# Replacing side chains in a minibinder against a Variovorax protein

The target, a surface-adhesin protein E-like domain-containing protein from Variovorax sp.: MQISYRASTCLFLLCGALTAQAGWFTVAGIAGDDRGDYVQVDPVTLRFDGALRWLDVRVSRAAERTSTEGVRFRSFQGVAEVDCSASTARYVSATFHAEPHFAGAPIARFDYPRDRVRPMAFRQIEGNVSARVVRAACAVEPPGSDPTPSGEGPVGPDRGSAR

The starting binder, with 81 residues: QEEEEEEEEEEEQEKKIKRALKLLQALYNPIDEDEPEEEDEEDEEKKKKRREKKKKKAKQLSLYREQAEKLIQRFVKKLSQ

Folding the sequences together gives this model.
Amino acid sequence: MQISYRASTCLFLLCGALTAQAGWFTVAGIAGDDRGDYVQVDPVTLRFDGALRWLDVRVSRAAERTSTEGVRFRSFQGVAEVDCSASTARYVSATFHAEPHFAGAPIARFDYPRDRVRPMAFRQIEGNVSARVVRAACAVEPPGSDPTPSGEGPVGPDRGSAR
Amino acid sequence: QEEEEEEEEEEEQEKKIKRALKLLQALYNPIDEDEPEEEDEEDEEKKKKRREKKKKKAKQLSLYREQAEKLIQRFVKKLSQ
Repeated sequence: MQISYRASTCLFLLCGALTAQAGWFTVAGIAGDDRGDYVQVDPVTLRFDGALRWLDVRVSRAAERTSTEGVRFRSFQGVAEVDCSASTARYVSATFHAEPHFAGAPIARFDYPRDRVRPMAFRQIEGNVSARVVRAACAVEPPGSDPTPSGEGPVGPDRGSAR
Repeated sequence: QEEEEEEEEEEEQEKKIKRALKLLQALYNPIDEDEPEEEDEEDEEKKKKRREKKKKKAKQLSLYREQAEKLIQRFVKKLSQ
């Protein structure tokens, strides 16, 4: 639909409410697509601990799927833990919705300890999305970290990190 | 004393936004992997499918670039205020 109501109206008139929004960045698909899969990350949730990163990730699916835990869902939001030394990622937790677009009340929530790994995989979504998210999360220099082989960041006393 | 706490919170918020900007830049500039050129005996059907995949990828990258540029501009504006 090409005609946008200006801001449309309501959001622009309520401008204070949107200024606090973090902003989900779409890394695969098209945001809000009822008939497609899409993956988003929230860049302001990025956190660090050595070679580890955490980042909020959410996925909306074109059709209902069943999780490993048996939950029938259309969308979920989770916290991904990226291990930059292994170039892998897993979910730490996930919250599932029966509706696409993360709508409605959560229907289930799970925590995933390290002895029960749930890999961050975007099955049947093209574009190497998992690899791209891992690579990007690991490209950001952590504050005050020890040196990394690829991380020549801004000036710092050690290497590969900024102060 | 409360002014000092507000200044510390603003510095932490600025650092979060700067890191978010770097993450977006890393997602926005995908590493173009060299794709091997098709040189040999692929039939016409496979060549057509490969070309369609390439066009779909390029369109999708253009949409992601546009989205990332808007978010980057928003973050930069916030940092300059």

The site is largely nonpolar. It spans the target's strand residues F25 to A28, helical P43 and V44, nearby L46 and F48, and the stretch from R132 to P143. The binder's first helix lays A20, L23, L24 and L27 against this surface, while its second contributes Y64, Q67, A68, L71 and F75.

All structures and effects on binding here are computed, not measured. Each mutant is compared with the parent sequence, meaning the best design up to that point.

## A to N at position 20, L to A at position 27, F to L at position 75

As a variant of the parent sequence, this mutant is predicted to be a far weaker binder. In the parent, A20 rests on the target's P43 and V44, L27 on its F25, V27, V133 and A136, and F75 on its V44. The mutant cannot be placed reliably. Adding a polar group while shrinking two hydrophobic side chains plausibly undermines the interface, but their effects cannot be separated.

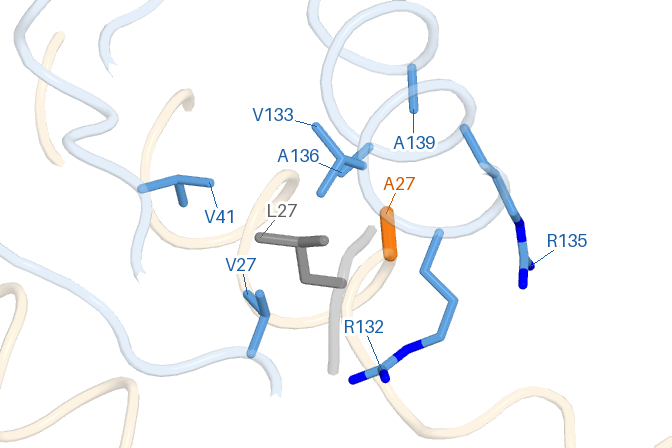
L to A at position 27 near target V27, V133 and A136, with the old side chain gray, the new one orange and target residues blue. Dashes in these pictures mark polar contacts in a single prediction; only those that persist from model to model count as bonds in the text.

## L to I at position 23, Y to W at position 64

Modeling suggests that, upon these replacements, the binder loses affinity. Its L23 normally nestles among the target's P43, L46, L55, A136, A137 and V140. Its Y64 lies on target T26 and V27 and hydrogen bonds to the G29 backbone. Again, no dependable arrangement emerges. Isoleucine branches closer to the backbone and tryptophan lacks a hydroxyl, so either could spoil the fit.

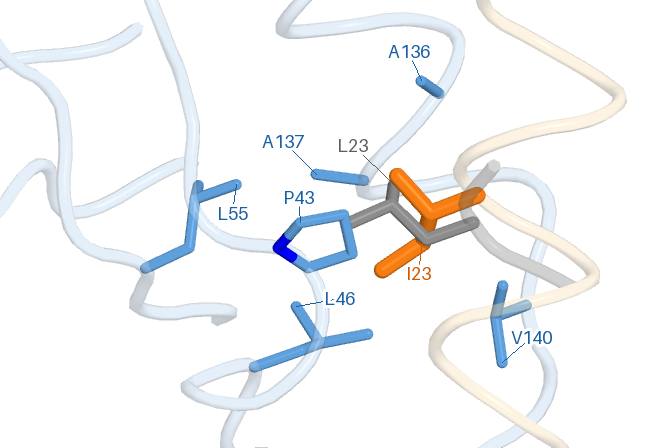
L to I at position 23, with target P43, L46, A136 and V140.

## I to Y at position 17, V to K at position 76

Swap in this pair and the binder ends up with stronger predicted binding. Neither original residue holds a steady contact, but Y17 now reaches the target's V44, while K76 stays clear. The ring may extend the nonpolar interface, though lysine could also help by favoring the helix. This mutant becomes the parent sequence.

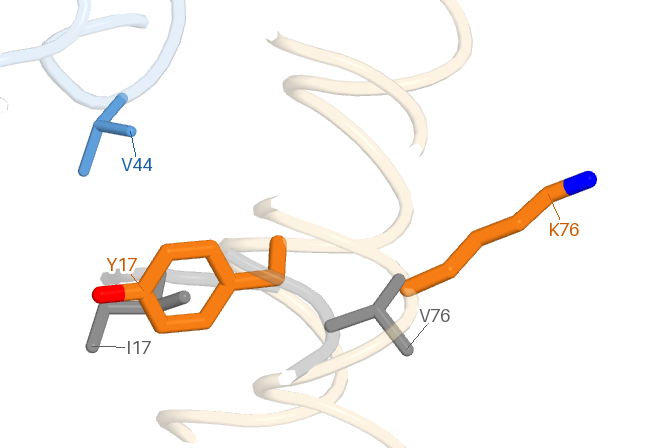
I to Y at position 17 and V to K at position 76, with target V44.

## A to G at position 20, L to E at position 24, Y to H at position 28

This mutant is a weaker binder than the parent sequence in the model, and it docks differently. G20 gives up alanine's contact with target P43 and V44. Whereas L24 covers target F25 and P43, E24 only grazes V44 and T45. H28 brushes V44, where tyrosine had no lasting contact. Removing a methyl group and bringing charge to a hydrophobic patch probably both cost packing.

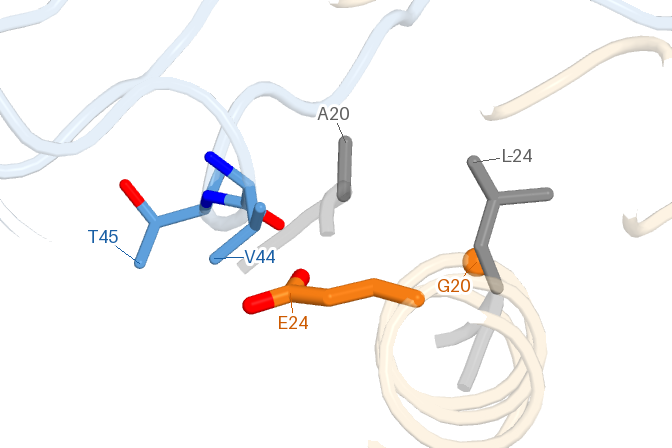
L to E at position 24 and A to G at position 20 near target V44 and T45, with the old binder superimposed on the new pose.

## R to I at position 19, K to Y at position 22

Modeling suggests that the binder retains its affinity upon these replacements. I19 keeps arginine's contacts with target F48 and P143 and adds L46. Y22 rests on target V140, as lysine did, while the binder's L71 leaves target G23. Extra hydrophobicity here brings no evident net benefit, and the parent stays.

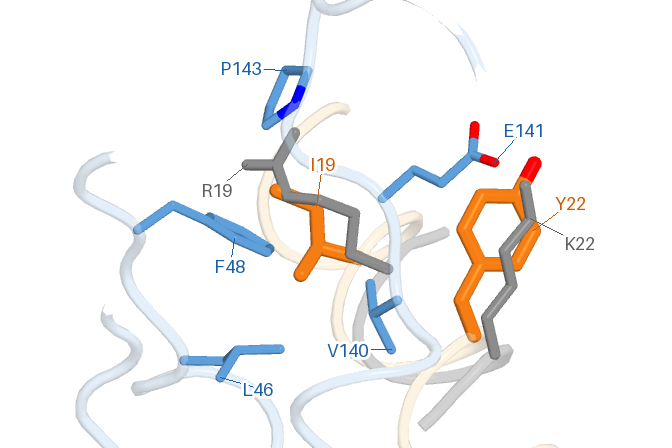
R to I at position 19 and K to Y at position 22, with target L46, F48, V140 and P143.

## F to W at position 75

Swap in tryptophan and the binder is expected to bind much like the parent sequence. The larger ring covers target P43 as well as V44, but the binder's Y64 loses its contact with target A28 and its hydrogen bond to G29. Gain and loss may cancel, and the parent is kept.

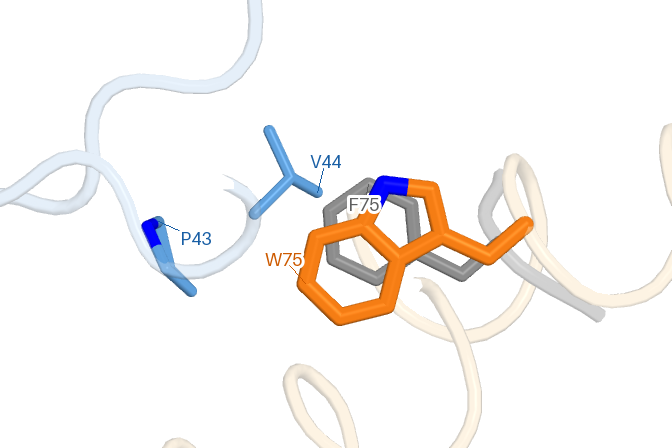
F to W at position 75, with target P43 and V44.

## Y to L at position 17, R to I at position 19

As a variant of the parent sequence, this mutant is predicted to be about equally effective. L17 only skims target V44, on which tyrosine packs, while I19 again adds target L46. The binder's K16 and L71 lose target V44 and G23, respectively. Either tyrosine is dispensable or isoleucine compensates for it. The parent stays.

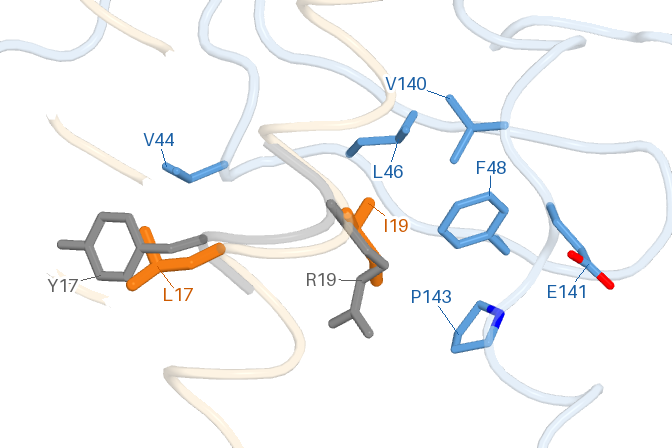
Y to L at position 17 and R to I at position 19, with target V44, L46, F48 and P143.

## E to D at position 8, E to V at position 11

Upon these replacements, the binder's modeled affinity is essentially unchanged. Neither position engages the target steadily before or after, which probably explains why shortening one acid and removing another matters little. Neither change is kept.

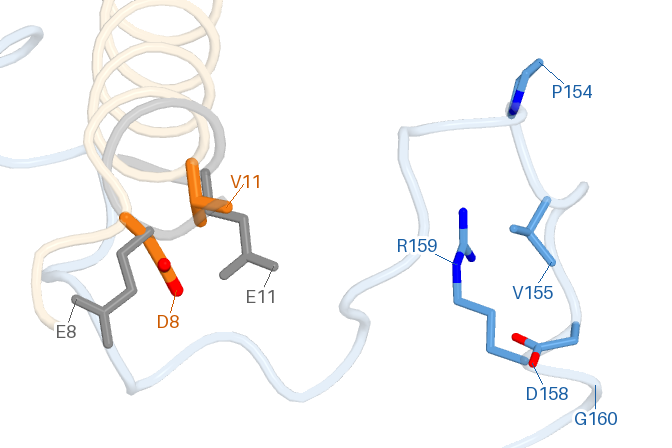
E to D at position 8 and E to V at position 11, with target P154, V155, D158 and R159.

## R to T at position 19

Swap in threonine and the binder ends up stronger by prediction. T19 keeps target F48 and P143 and adds V140. The binder's K15 reaches target P143 and its Q67 hydrogen bonds to the W24 backbone, although its L23 leaves target L55. The isoleucine mutants showed no gain, so removing the charge seems an incomplete explanation. Threonine's smaller size may let the helix settle better. This mutant becomes the parent sequence.

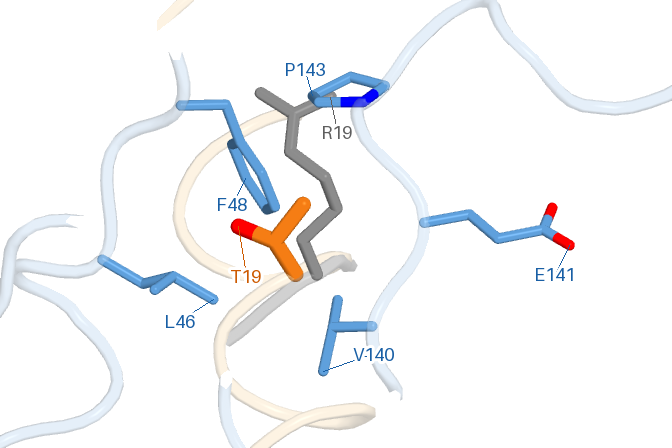
R to T at position 19, with target F48, V140 and P143.

## K to Y at position 15, L to W at position 63

This mutant is computed to be a weaker binder than the parent sequence. Y15 adds target F48 to lysine's contact with P143, and W63 adds target T26 to leucine's contact with I30. The binder's F75 also gains target P43, but its Q67 loses the hydrogen bond to W24. The bulky rings may disturb that backbone pairing, offsetting their extra packing.

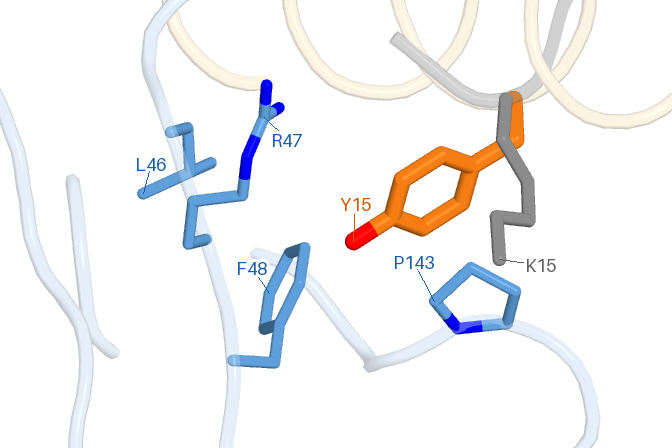
K to Y at position 15, with target F48 and P143.

## A to Y at position 20, K to H at position 22

Modeling suggests that this pair costs the binder affinity. Y20 still meets target P43 and V44, and H22 still meets V140. The binder's Y64 gains a hydrogen bond to the target's V27 backbone, but its K16, T19 and L27 lose target V44, P143 and V27, respectively. A ring in alanine's place may wedge the first helix outward, although histidine could contribute too.

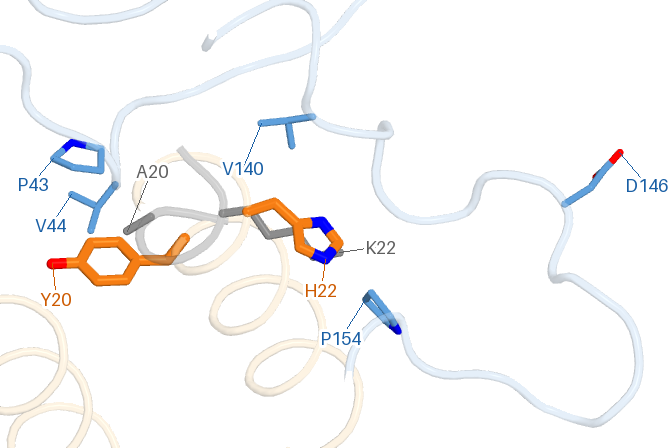
A to Y at position 20 and K to H at position 22, with target P43, V44 and V140.

## Y to W at position 17, Q to D at position 60

Make both replacements and predicted binding weakens. W17 lies against target Q21 and V44, which tyrosine only brushes in the current parent, while D60 gives up glutamine's light touch on target G29. The binder's L23 regains target L55, but its L63, Y64 and Q67 lose target I30, T26 and W24, respectively. Loosening along the second helix may outweigh the gains.

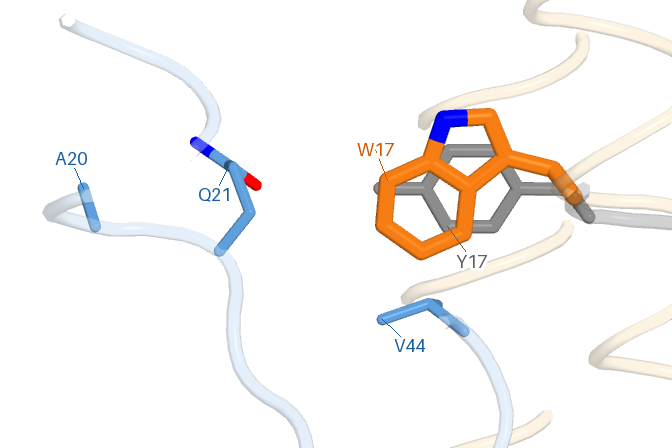
Y to W at position 17, with target A20, Q21 and V44.

## P to A at position 30, E to D at position 42

As a variant of the parent sequence, this mutant is predicted to be a stronger binder. A30 packs against target R132, where proline had no steady contact. The binder's I31 gains target F25, and its E33 forms a salt bridge with target R135. Position 42, in a loop, stays clear. Proline cannot donate a backbone hydrogen bond, so alanine plausibly steadies the helix, though its effect is not isolated. This becomes the parent sequence.

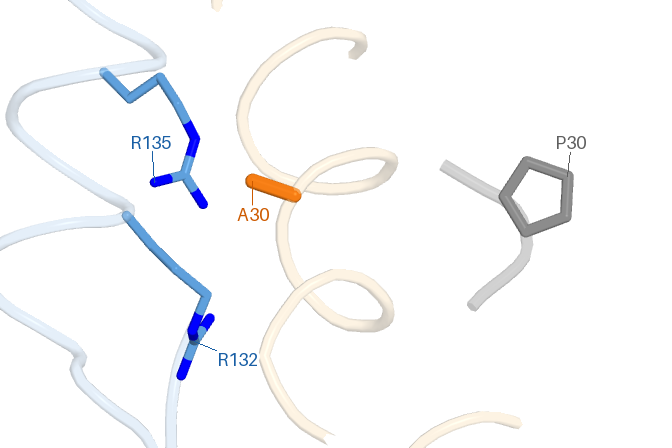
P to A at position 30 near target R132 and R135, with the old binder superimposed on the new pose.

## L to E at position 23, D to E at position 34

Modeling suggests that the binder loses affinity upon these replacements. E23 still faces target P43, L46 and A136 but loses V140, and E34 drops aspartate's faint contact with target G127. The binder's L24, I31 and Q67 gain packing, while its T19 and L27 lose some. Burying a carboxylate among nonpolar groups is costly, making position 23 the likelier cause.

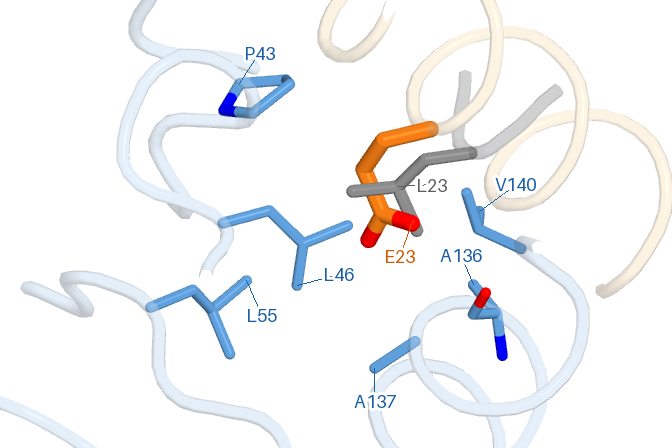
L to E at position 23, with target P43, L46, A136 and V140.

## K to D at position 78

Swap in aspartate and the binder is predicted to end up far weaker. Neither residue contacts the target steadily, so direct contacts cannot explain this. Elsewhere, the binder's K16 approaches the like-charged target R47, its K15 and T19 leave target P143, and its L27 leaves V41, while L23 gains L55. Aspartate is unfavorable near a helix's C-terminus and may act indirectly.

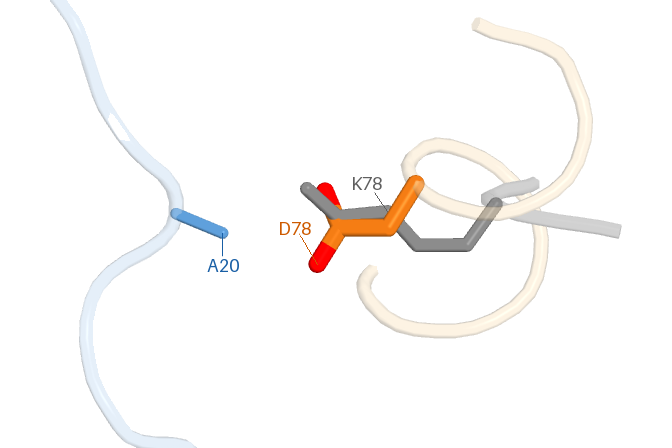
K to D at position 78 near target A20, with the old binder superimposed on the new pose.

## Y to L at position 64

This mutant is a far weaker binder than the parent sequence in the model. Tyrosine lies along target T26, A28 and G29 and hydrogen bonds to the G29 backbone, whereas leucine meets only V27. Other contacts shift, with gains for the binder's L23, L24 and Q67 and losses for K15, T19 and L27. Since the tryptophan mutant also fared poorly, this strand appears to suit tyrosine's particular combination of ring and hydroxyl.

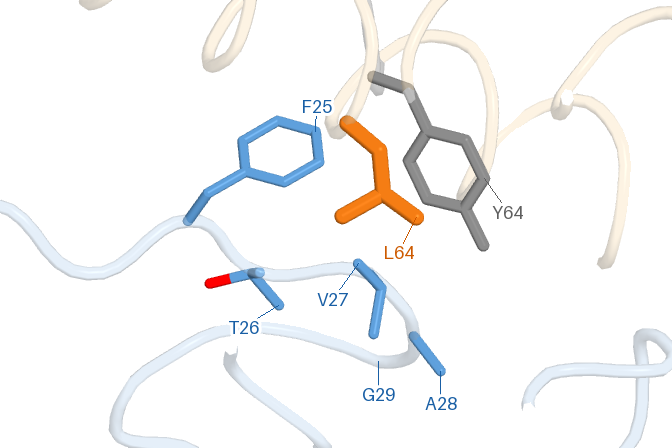
Y to L at position 64, with target F25 through G29.

## E to K at position 11, L to E at position 21, F to W at position 75

Modeling suggests that, upon these replacements, the binder gains affinity. Positions 11 and 21 make no steady contact before or after, and W75 covers target P43 and V44 as phenylalanine does. The binder's L24 gains target P43, I31 gains R132, and D34 hydrogen bonds to the N128 backbone, while T19, L27 and I31 each shed some packing. Tryptophan alone was neutral in an earlier parent, so the new charges or the combination may be responsible. This mutant becomes the parent sequence.

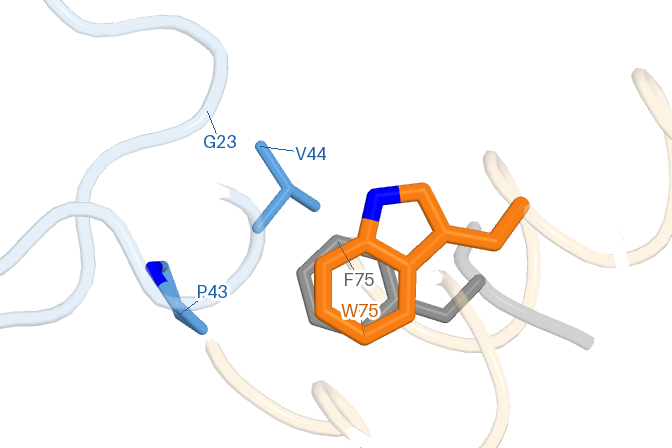
F to W at position 75, with target G23, P43 and V44.

## Q to E at position 67, R to M at position 74

Swap in this pair and the binder is expected to match the parent sequence. E67 preserves glutamine's packing on target F25 and hydrogen bonds to T26, and adds packing on T26, but loses the bond to W24. Position 74 trades a glancing contact with target A22 for one with G23. The preserved T26 bonds may explain the tolerance, and the parent stays.

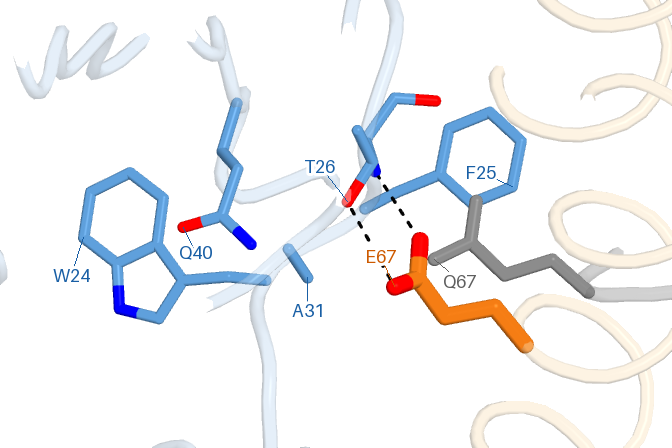
Q to E at position 67, with target W24, F25 and T26.

## What the target wants from a binder

The best design, predicted to bind far more strongly than the start, carries K11, Y17, T19, E21, A30, D42, W75 and K76: QEEEEEEEEEKEQEKKYKTAEKLLQALYNAIDEDEPEEEDEDDEEKKKKRREKKKKKAKQLSLYREQAEKLIQRWKKKLSQ

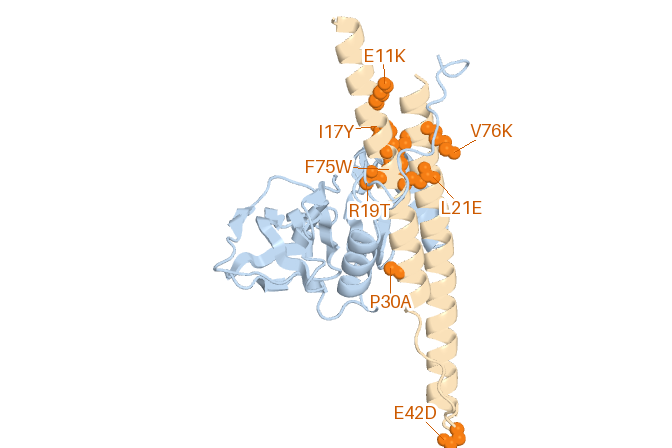
The final complex, with the target pale blue, the binder pale orange and side chains that differ from the start as orange spheres.

On the first helix, the predictions favor a small alanine at position 20 against target P43 and V44, and leucines at 23, 24 and 27 over the nonpolar surface running from target F25 to V140. These preferences rest on mutants with several replacements. Threonine is favored at 19, beside target F48, and helix-friendly alanine appears to suit 30. The binder's D34 and K56 add salt bridges to target R132 and E126.

On the second helix, the clearest preference is tyrosine at 64, reaching the target's G29 backbone. Position 67 accepts glutamine or glutamate for hydrogen bonding to target T26, A68 and L71 cover target F25, and position 75 accommodates either phenylalanine or tryptophan.

The predictions disfavor charge at 23 or 24, a smaller side chain at 27, glycine or larger residues at 20, and aspartate at 78, even though it lies outside the interface. Larger rings at the rim add contacts without reliably improving predicted binding.